The target was a DUF2241 domain-containing protein.

Target sequence: MTSSLSLDHILANMELKPQGIYVFVALDEIPEGVEPFATVREYEGQTIVISEDRAIEAGLPTEKRFTRISLDVPSSLETIGITATIAQILASRSITCNSLAGFHRDHLFVQVDKADEALEILHDLKEQAKGWLPQ

Starting minibinder sequence: NFLAFFAGVSLRAYVIARKAAQYMEQGGTLEEGLQAILEQARRNPRRAEMLREFRDALREMLEAAPPEYREPIRRILRKAEEALRQE

This is the structural model for those sequences.
Amino acid sequence: MTSSLSLDHILANMELKPQGIYVFVALDEIPEGVEPFATVREYEGQTIVISEDRAIEAGLPTEKRFTRISLDVPSSLETIGITATIAQILASRSITCNSLAGFHRDHLFVQVDKADEALEILHDLKEQAKGWLPQ
Amino acid sequence: NFLAFFAGVSLRAYVIARKAAQYMEQGGTLEEGLQAILEQARRNPRRAEMLREFRDALREMLEAAPPEYREPIRRILRKAEEALRQE
Repeated sequence: MTSSLSLDHILANMELKPQGIYVFVALDEIPEGVEPFATVREYEGQTIVISEDRAIEAGLPTEKRFTRISLDVPSSLETIGITATIAQILASRSITCNSLAGFHRDHLFVQVDKADEALEILHDLKEQAKGWLPQ
Repeated sequence: NFLAFFAGVSLRAYVIARKAAQYMEQGGTLEEGLQAILEQARRNPRRAEMLREFRDALREMLEAAPPEYREPIRRILRKAEEALRQE
């Protein structure tokens, strides 16, 4: 009853916004004055996610470039695992998608050369899902 | 798993397969999931268009499906085709 309609509701109501170019960098220590978007402590050191502009200013490597796409879903729909669903759909189209879960929303990271295709796929999913909902 | 058989179908057909898979994850059968989607299409204000999309998705799924799933897909495909003839 509601589960098949739940996927349509989530896809139709998700909001996806490209937020610029980001890089993942492995560091021993985070340089003074650098404020990353996200950090992950690993036994090898720190992994940081940082905007390309800030990485350039800090003299950090910028080879592995990703478009960050923020993903907002209405709070009533949060329990359905939409980020995993999106990642699987993109993977079925040969697009790798890394994600970070924030308190307020999730963030998708797609290589810059695939980002336009990923956004087109996700837009088509949203429009298809709208078509299946009651008016 | 079920969705792996459908990795190569169109985006529209993959979403239909995924909707059916969610129904199956909740304890239903493939046929019951596809039947629910058929009813969703039939209630839609754009019924003819939604039925055509569903029929085409089922045809793709039938070509990709392993033997154990083919007959449930065929049964619902026949219902979708019949509904379209009455449009």

All structures and effects described here were predicted by computation rather than measured, and real binding may differ.

The first candidate carried M50H, in the binder's fourth helix, and computed binding went down. The methionine had rested against target G131 and W132. Histidine kept those contacts and added a hydrogen bond to the G131 backbone, while binder K19 lost its packing against target S4. The new bond may not have repaid the cost of replacing a flexible, nonpolar side chain with a polar ring. The starting design remained the current lead.

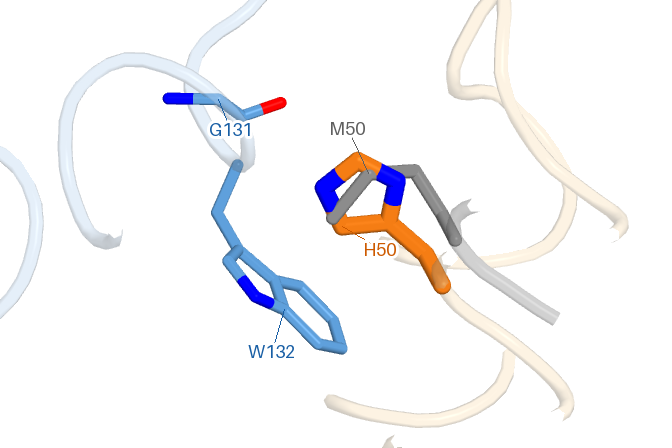
M50H beside target G131 and W132, with the old side chain in gray, the new one in orange and target residues in blue. Dashes in these pictures mark polar contacts in a single prediction; a bond that most other predictions lack is treated as absent in the text.

K19L, in the second helix, was predicted to weaken binding. Lysine had lain against target S4 and D8 and formed a salt bridge with D8, whereas leucine met target L7. Binder R12 took up a bridge to D8, and both R12 and binder E53 gained contact with target W132. However, binder Q40 lost its hydrogen bond to D8, and binder Y14 and I16 drew away from target S92 and W132, respectively. The rearrangement apparently could not replace the lysine, and the change was dropped.

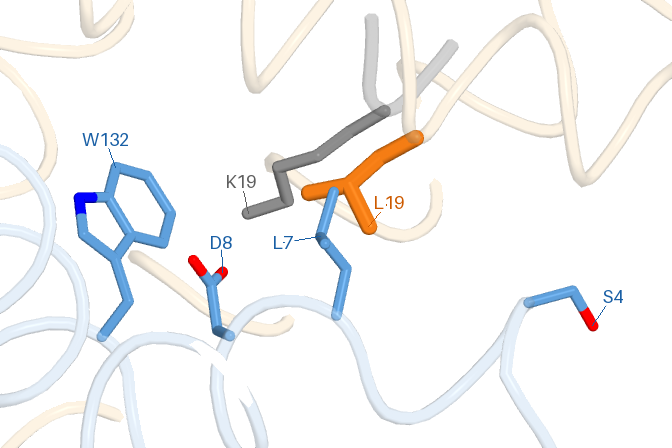
K19L with target S4, L7, D8 and W132.

In the same helix, V15P was predicted to be severely damaging. Valine had only grazed target L125 and Q128, yet with proline the binder could not be placed reliably on the target. Proline lacks the backbone amide hydrogen that a helix uses for hydrogen bonding, so it probably distorted a segment carrying much of the interface. Valine was retained.

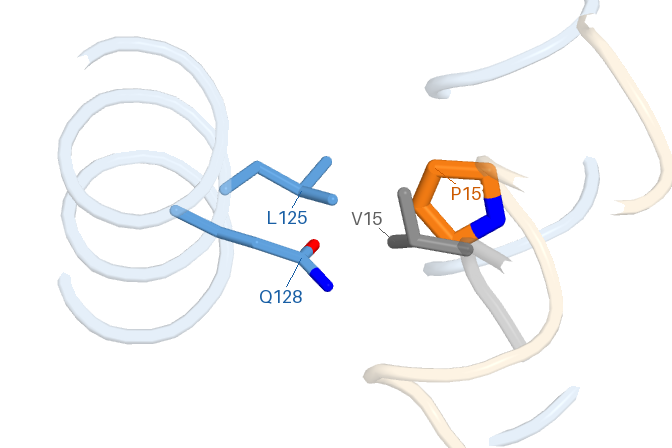
V15P near target L125 and Q128.

Y23L, farther along the second helix, left computed binding essentially unchanged. Tyrosine had made only glancing contact with target S3, and leucine settled against target S4. The aromatic ring seemed to contribute little here, but the new packing offered no clear advantage, so the current lead stood.

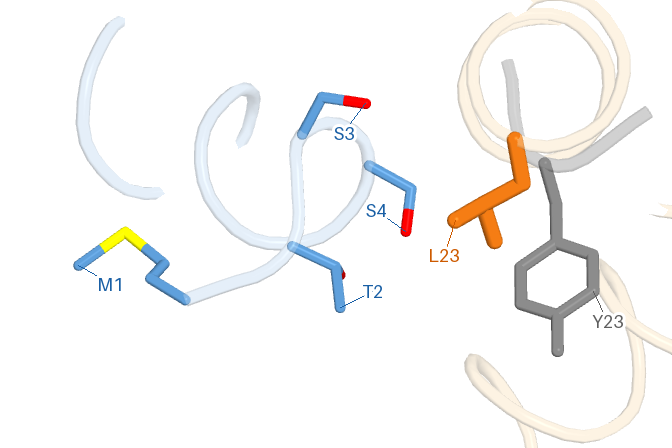
Y23L beside target M1, T2, S3 and S4.

The next candidate placed Q40K in the third helix and was computed to be unfavorable. Glutamine had packed against target L5 and W132 and hydrogen-bonded to target D8. Lysine merely brushed target S6, D8 and W132, although binder E53 gained a hydrogen bond to W132. A positive charge near an aspartate thus did not guarantee a salt bridge, and the loss of the glutamine's contacts probably decided the result. The change was set aside.

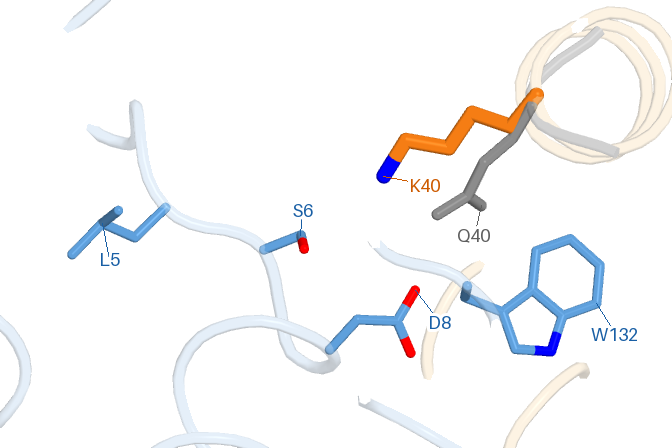
Q40K with target L5, S6, D8 and W132.

R12Y, early in the second helix, was predicted to impair binding. Arginine had leaned on target Q128. Tyrosine preserved that contact and also reached target W132, with both packing and a hydrogen bond. These added contacts did not explain the decline, and the tyrosine was not carried forward.

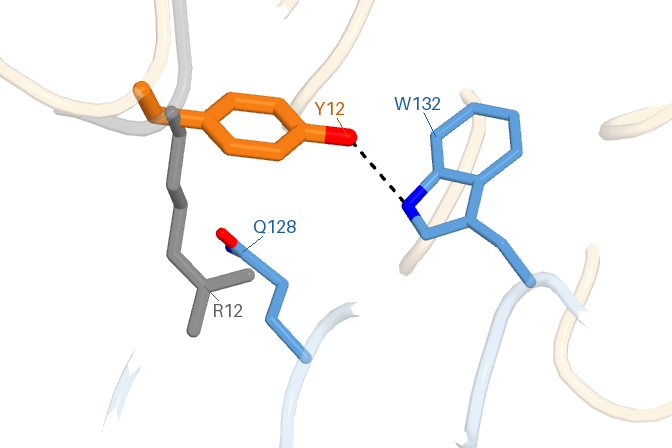
R12Y beside target Q128 and W132.

Q22L, also in the second helix, was predicted to be tolerated, with no clear gain or loss. Glutamine and leucine each packed against target L7. Pairing leucine with leucine can bury nonpolar surface, but the carbon portion of the glutamine may already have served that purpose. The current lead kept its glutamine.

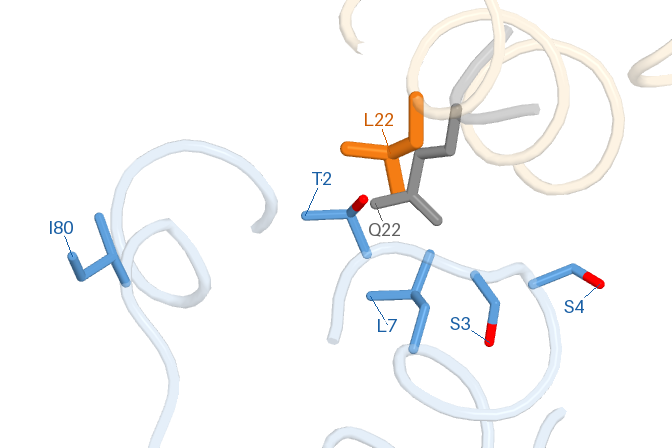
Q22L with target T2, S3, S4, L7 and I80.

With Q22E at the same position, computed binding stayed about level. Glutamate made only slight contact with target L7, while binder R46 gained a hydrogen bond to the backbone of target G131. Since amide, hydrocarbon and acid side chains fared alike, binder position 22 appeared to matter little. This change was not adopted either.

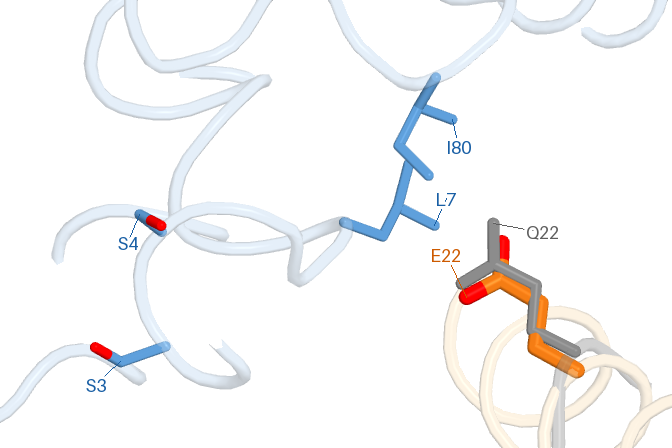
Q22E with target S3, S4, L7 and I80.

K19F put an aromatic ring into the second helix and was predicted to weaken binding greatly. No dependable bound arrangement emerged, so the new contacts could not be described. Like leucine, phenylalanine could not reproduce the lysine's salt bridge with target D8, and its rigid bulk may have been harder still to accommodate near target S4. Lysine stayed in place.

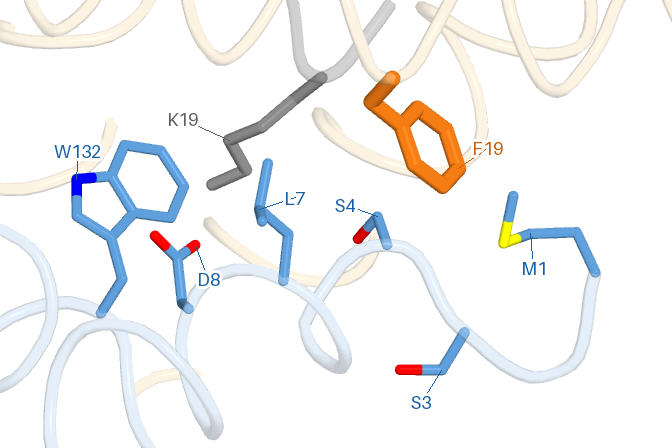
K19F among target M1, S3, S4, L7, D8 and W132.

R18Y put an aromatic ring at the neighboring position and was predicted to strengthen binding. Arginine had hydrogen-bonded to target T85 and Q88 while packing against T85. Tyrosine kept those bonds and extended the packing to target L7 and Q88. Its hydroxyl apparently satisfied the polar partners while its ring covered more of the surrounding surface. This candidate became the current lead.

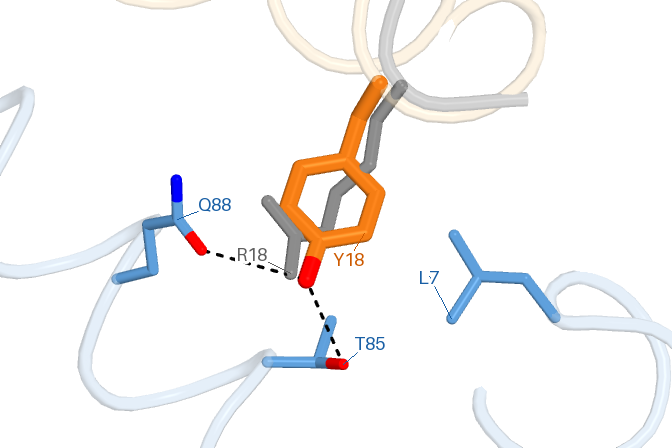
R18Y with target L7, T85 and Q88.

I37L and Q40R were then made together in the third helix, and computed binding went up. Leucine at binder position 37 lay against target W132, as isoleucine had. Binder Q40, in the design carrying R18Y, had packed only against W132. Arginine kept that contact, reached target L5, formed a salt bridge with target D8, and hydrogen-bonded to the side chain of target S4 and the backbones of S4 and W132. Elsewhere, binder Q26 gained a hydrogen bond to the backbone of target T2, and binder Y18 lost its bond to target Q88.

Arginine's broad guanidinium group can donate hydrogen bonds in several directions, which plausibly suited a site where the two ends of the target chain lay close together. Neither change was tested alone, however, so the gain belonged to the pair. Both joined R18Y in the current lead.

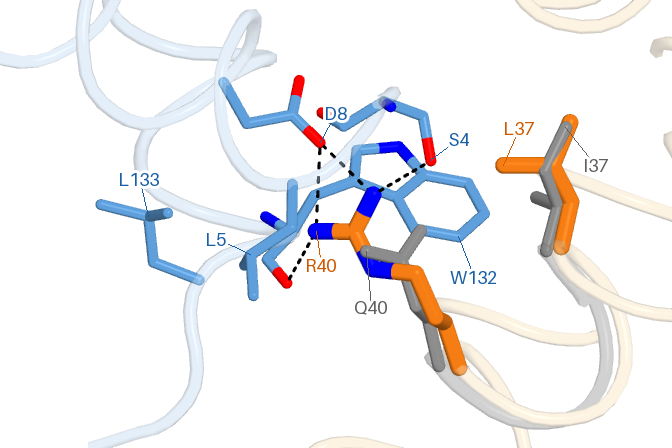
I37L and Q40R with target S4, L5, D8, W132 and L133.

Y14Q, in the second helix, was computed to be strongly unfavorable. Tyrosine had covered target I89 and S92, and glutamine exchanged this packing for hydrogen bonds to target S92 and R93. Binder L11 gained contact with target D124, but the backbone of binder A7 lost its bond to R93, and binder Y18 lost both its packing against target L7 and its bond to target T85. The ring probably helped seat this whole part of the binder, and it was retained.

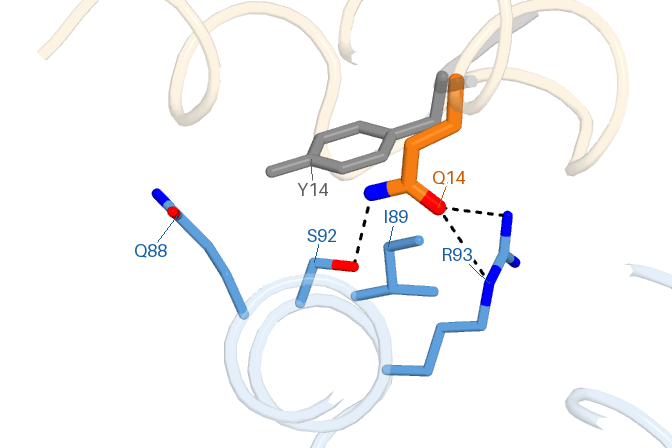
Y14Q beside target Q88, I89, S92 and R93.

A candidate combining L3N in the first helix with R40K in the third was predicted to impair binding. Leucine had skimmed target Q88, and asparagine found no lasting partner. Lysine kept the salt bridge with target D8 and the packing against target W132, but lacked arginine's contact with target L5 and its hydrogen bonds to target S4 and W132. Binder Q26 released target T2, while binder Y18 regained its bond to Q88. The thinner network suggested that charge alone was insufficient at position 40, although L3N could also have contributed. Neither change was kept.

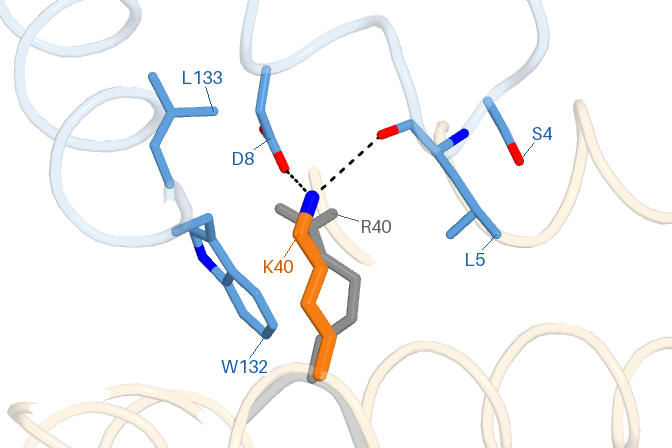
R40K with target S4, L5, D8, W132 and L133.

When L11Y was introduced near the start of the second helix, computed binding went down sharply. In the current lead, leucine packed against target I121. Tyrosine touched target R93, I121, D124 and L125 and hydrogen-bonded to D124, so the contacts alone did not account for the result. One possibility was that the larger, more polar side chain fitted this site only with strain. Leucine remained.

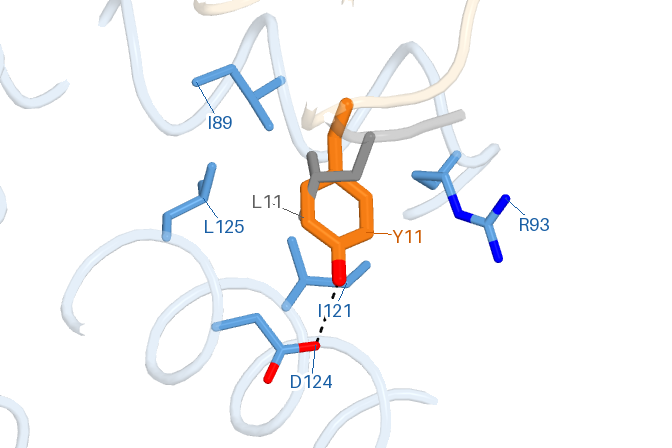
L11Y among target I89, R93, I121, D124 and L125.

Q26L in the second helix and A41M in the third were together predicted to be highly damaging. Leucine could not make glutamine's hydrogen bond to the backbone of target T2 and scarcely reached target S3. Methionine packed against target W132, as alanine had. Binder Y23 gained contact with target M1, but binder R40 lost its bond to the backbone of target S4. The lost bonds, crowding beside W132, or both could have been responsible, and the pair was discarded.

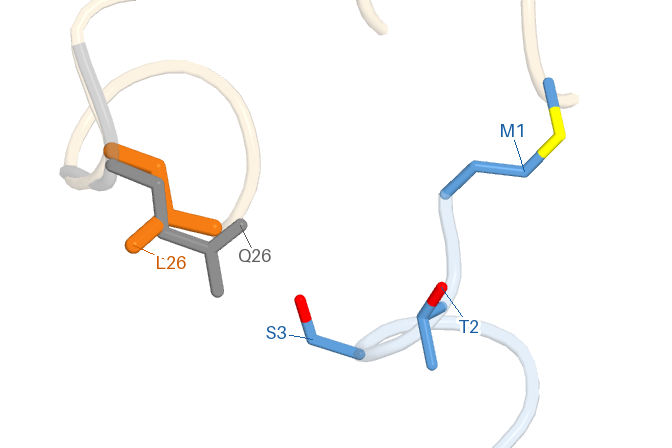
Q26L near target M1, T2 and S3.

R40Y, in the third helix, was predicted to weaken binding substantially. Tyrosine preserved the packing against target L5 and W132 and the hydrogen bond to the W132 backbone, but gave up the salt bridge with target D8 and the bonds to target S4. Binder L37 also left W132, and binder N44 and M50 lost contact with target G131, although binder R46 gained it. Arginine's polar network therefore seemed to matter beyond its packing, perhaps by holding neighboring residues in position. The current lead was unchanged.

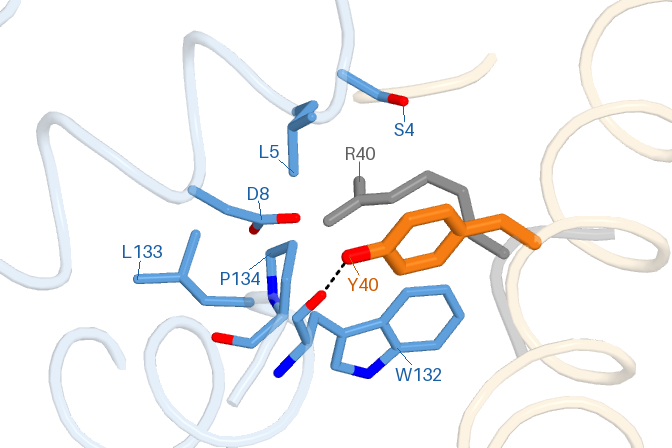
R40Y with target S4, L5, D8, W132, L133 and P134.

Y14W enlarged an aromatic side chain in the second helix, and computed binding went down steeply. Tryptophan still met target I89 but lost tyrosine's contact with target S92. The hydrogen bonds from binder A7 to target R93 and from binder Q26 to target T2 disappeared as well. Taken with Y14Q, this suggested that the site depended on tyrosine's particular size and shape, and tyrosine was again kept.

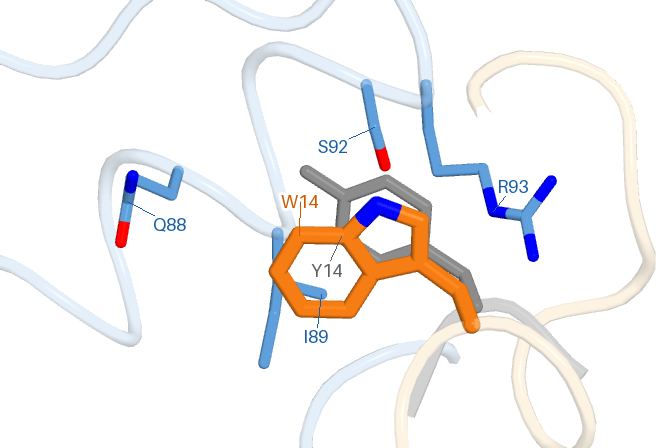
Y14W beside target Q88, I89, S92 and R93.

R12E reversed a charge in the second helix and was predicted to improve binding. Glutamate packed against target Q128 just as arginine had, so the contacts gave no direct explanation. Given the earlier decline with tyrosine, a less bulky side chain or a negative charge may have suited the position, possibly by easing repulsion within the arginine-rich binder. The change was carried forward.

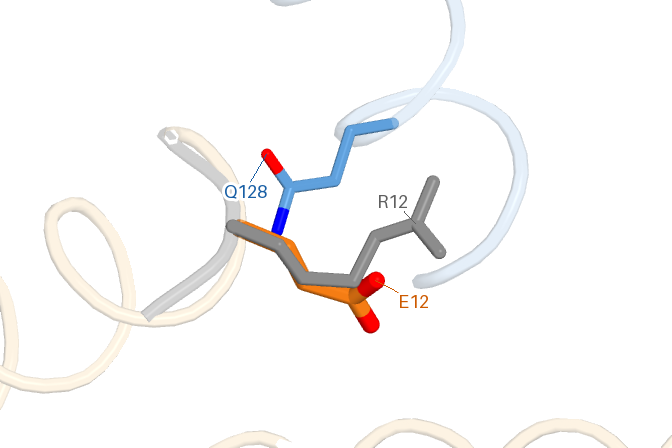
R12E beside target Q128.

The best design overall combined R12E, R18Y, I37L and Q40R. Its computed binding was far more favorable than that of the starting design, and its interface was predicted with confidence.

Final minibinder sequence: NFLAFFAGVSLEAYVIAYKAAQYMEQGGTLEEGLQALLERARRNPRRAEMLREFRDALREMLEAAPPEYREPIRRILRKAEEALRQE

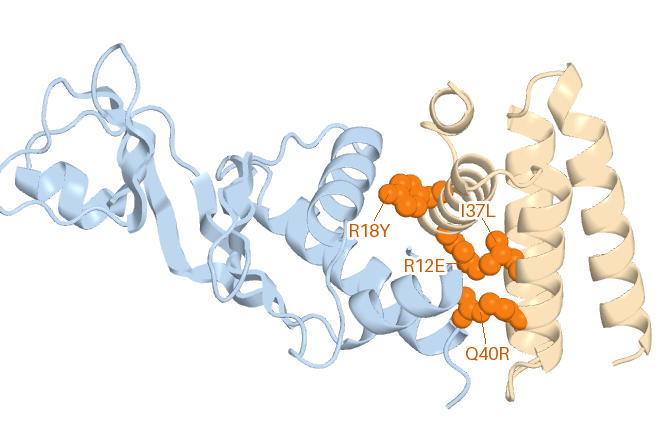
The whole final complex, with the target in pale blue, the binder in pale orange and the side chains changed by R12E, R18Y, I37L and Q40R as orange spheres.

The predictions favored a binder that surrounded target W132 with nonpolar side chains, here I16, L37, A41, M50 and F54, and met target D8 with positive charges at binder positions 19 and 40. Lysine suited position 19, while position 40 did best with arginine, which linked target S4, D8 and W132. Along the second helix, they favored leucine at 11 against target I121, tyrosine at 14 against target I89 and S92, tyrosine at 18 against target L7, T85 and Q88, and glutamate at 12 beside target Q128. Hydrogen bonds from the binder's loops to target R93 and G131, and from binder Q26 to target T2, supplemented these contacts.

Binder positions 22 and 23 tolerated the changes tried. The predictions disfavored proline within the second helix, nonpolar replacements for binder K19, lysine or tyrosine at 40, histidine at 50, tyrosine at 11 or 12, either replacement for binder Y14, and Q26L paired with A41M. Extra contacts alone were a poor guide, since several candidates gained them while computed binding fell. The changes that advanced the design all kept the target partners their positions already had.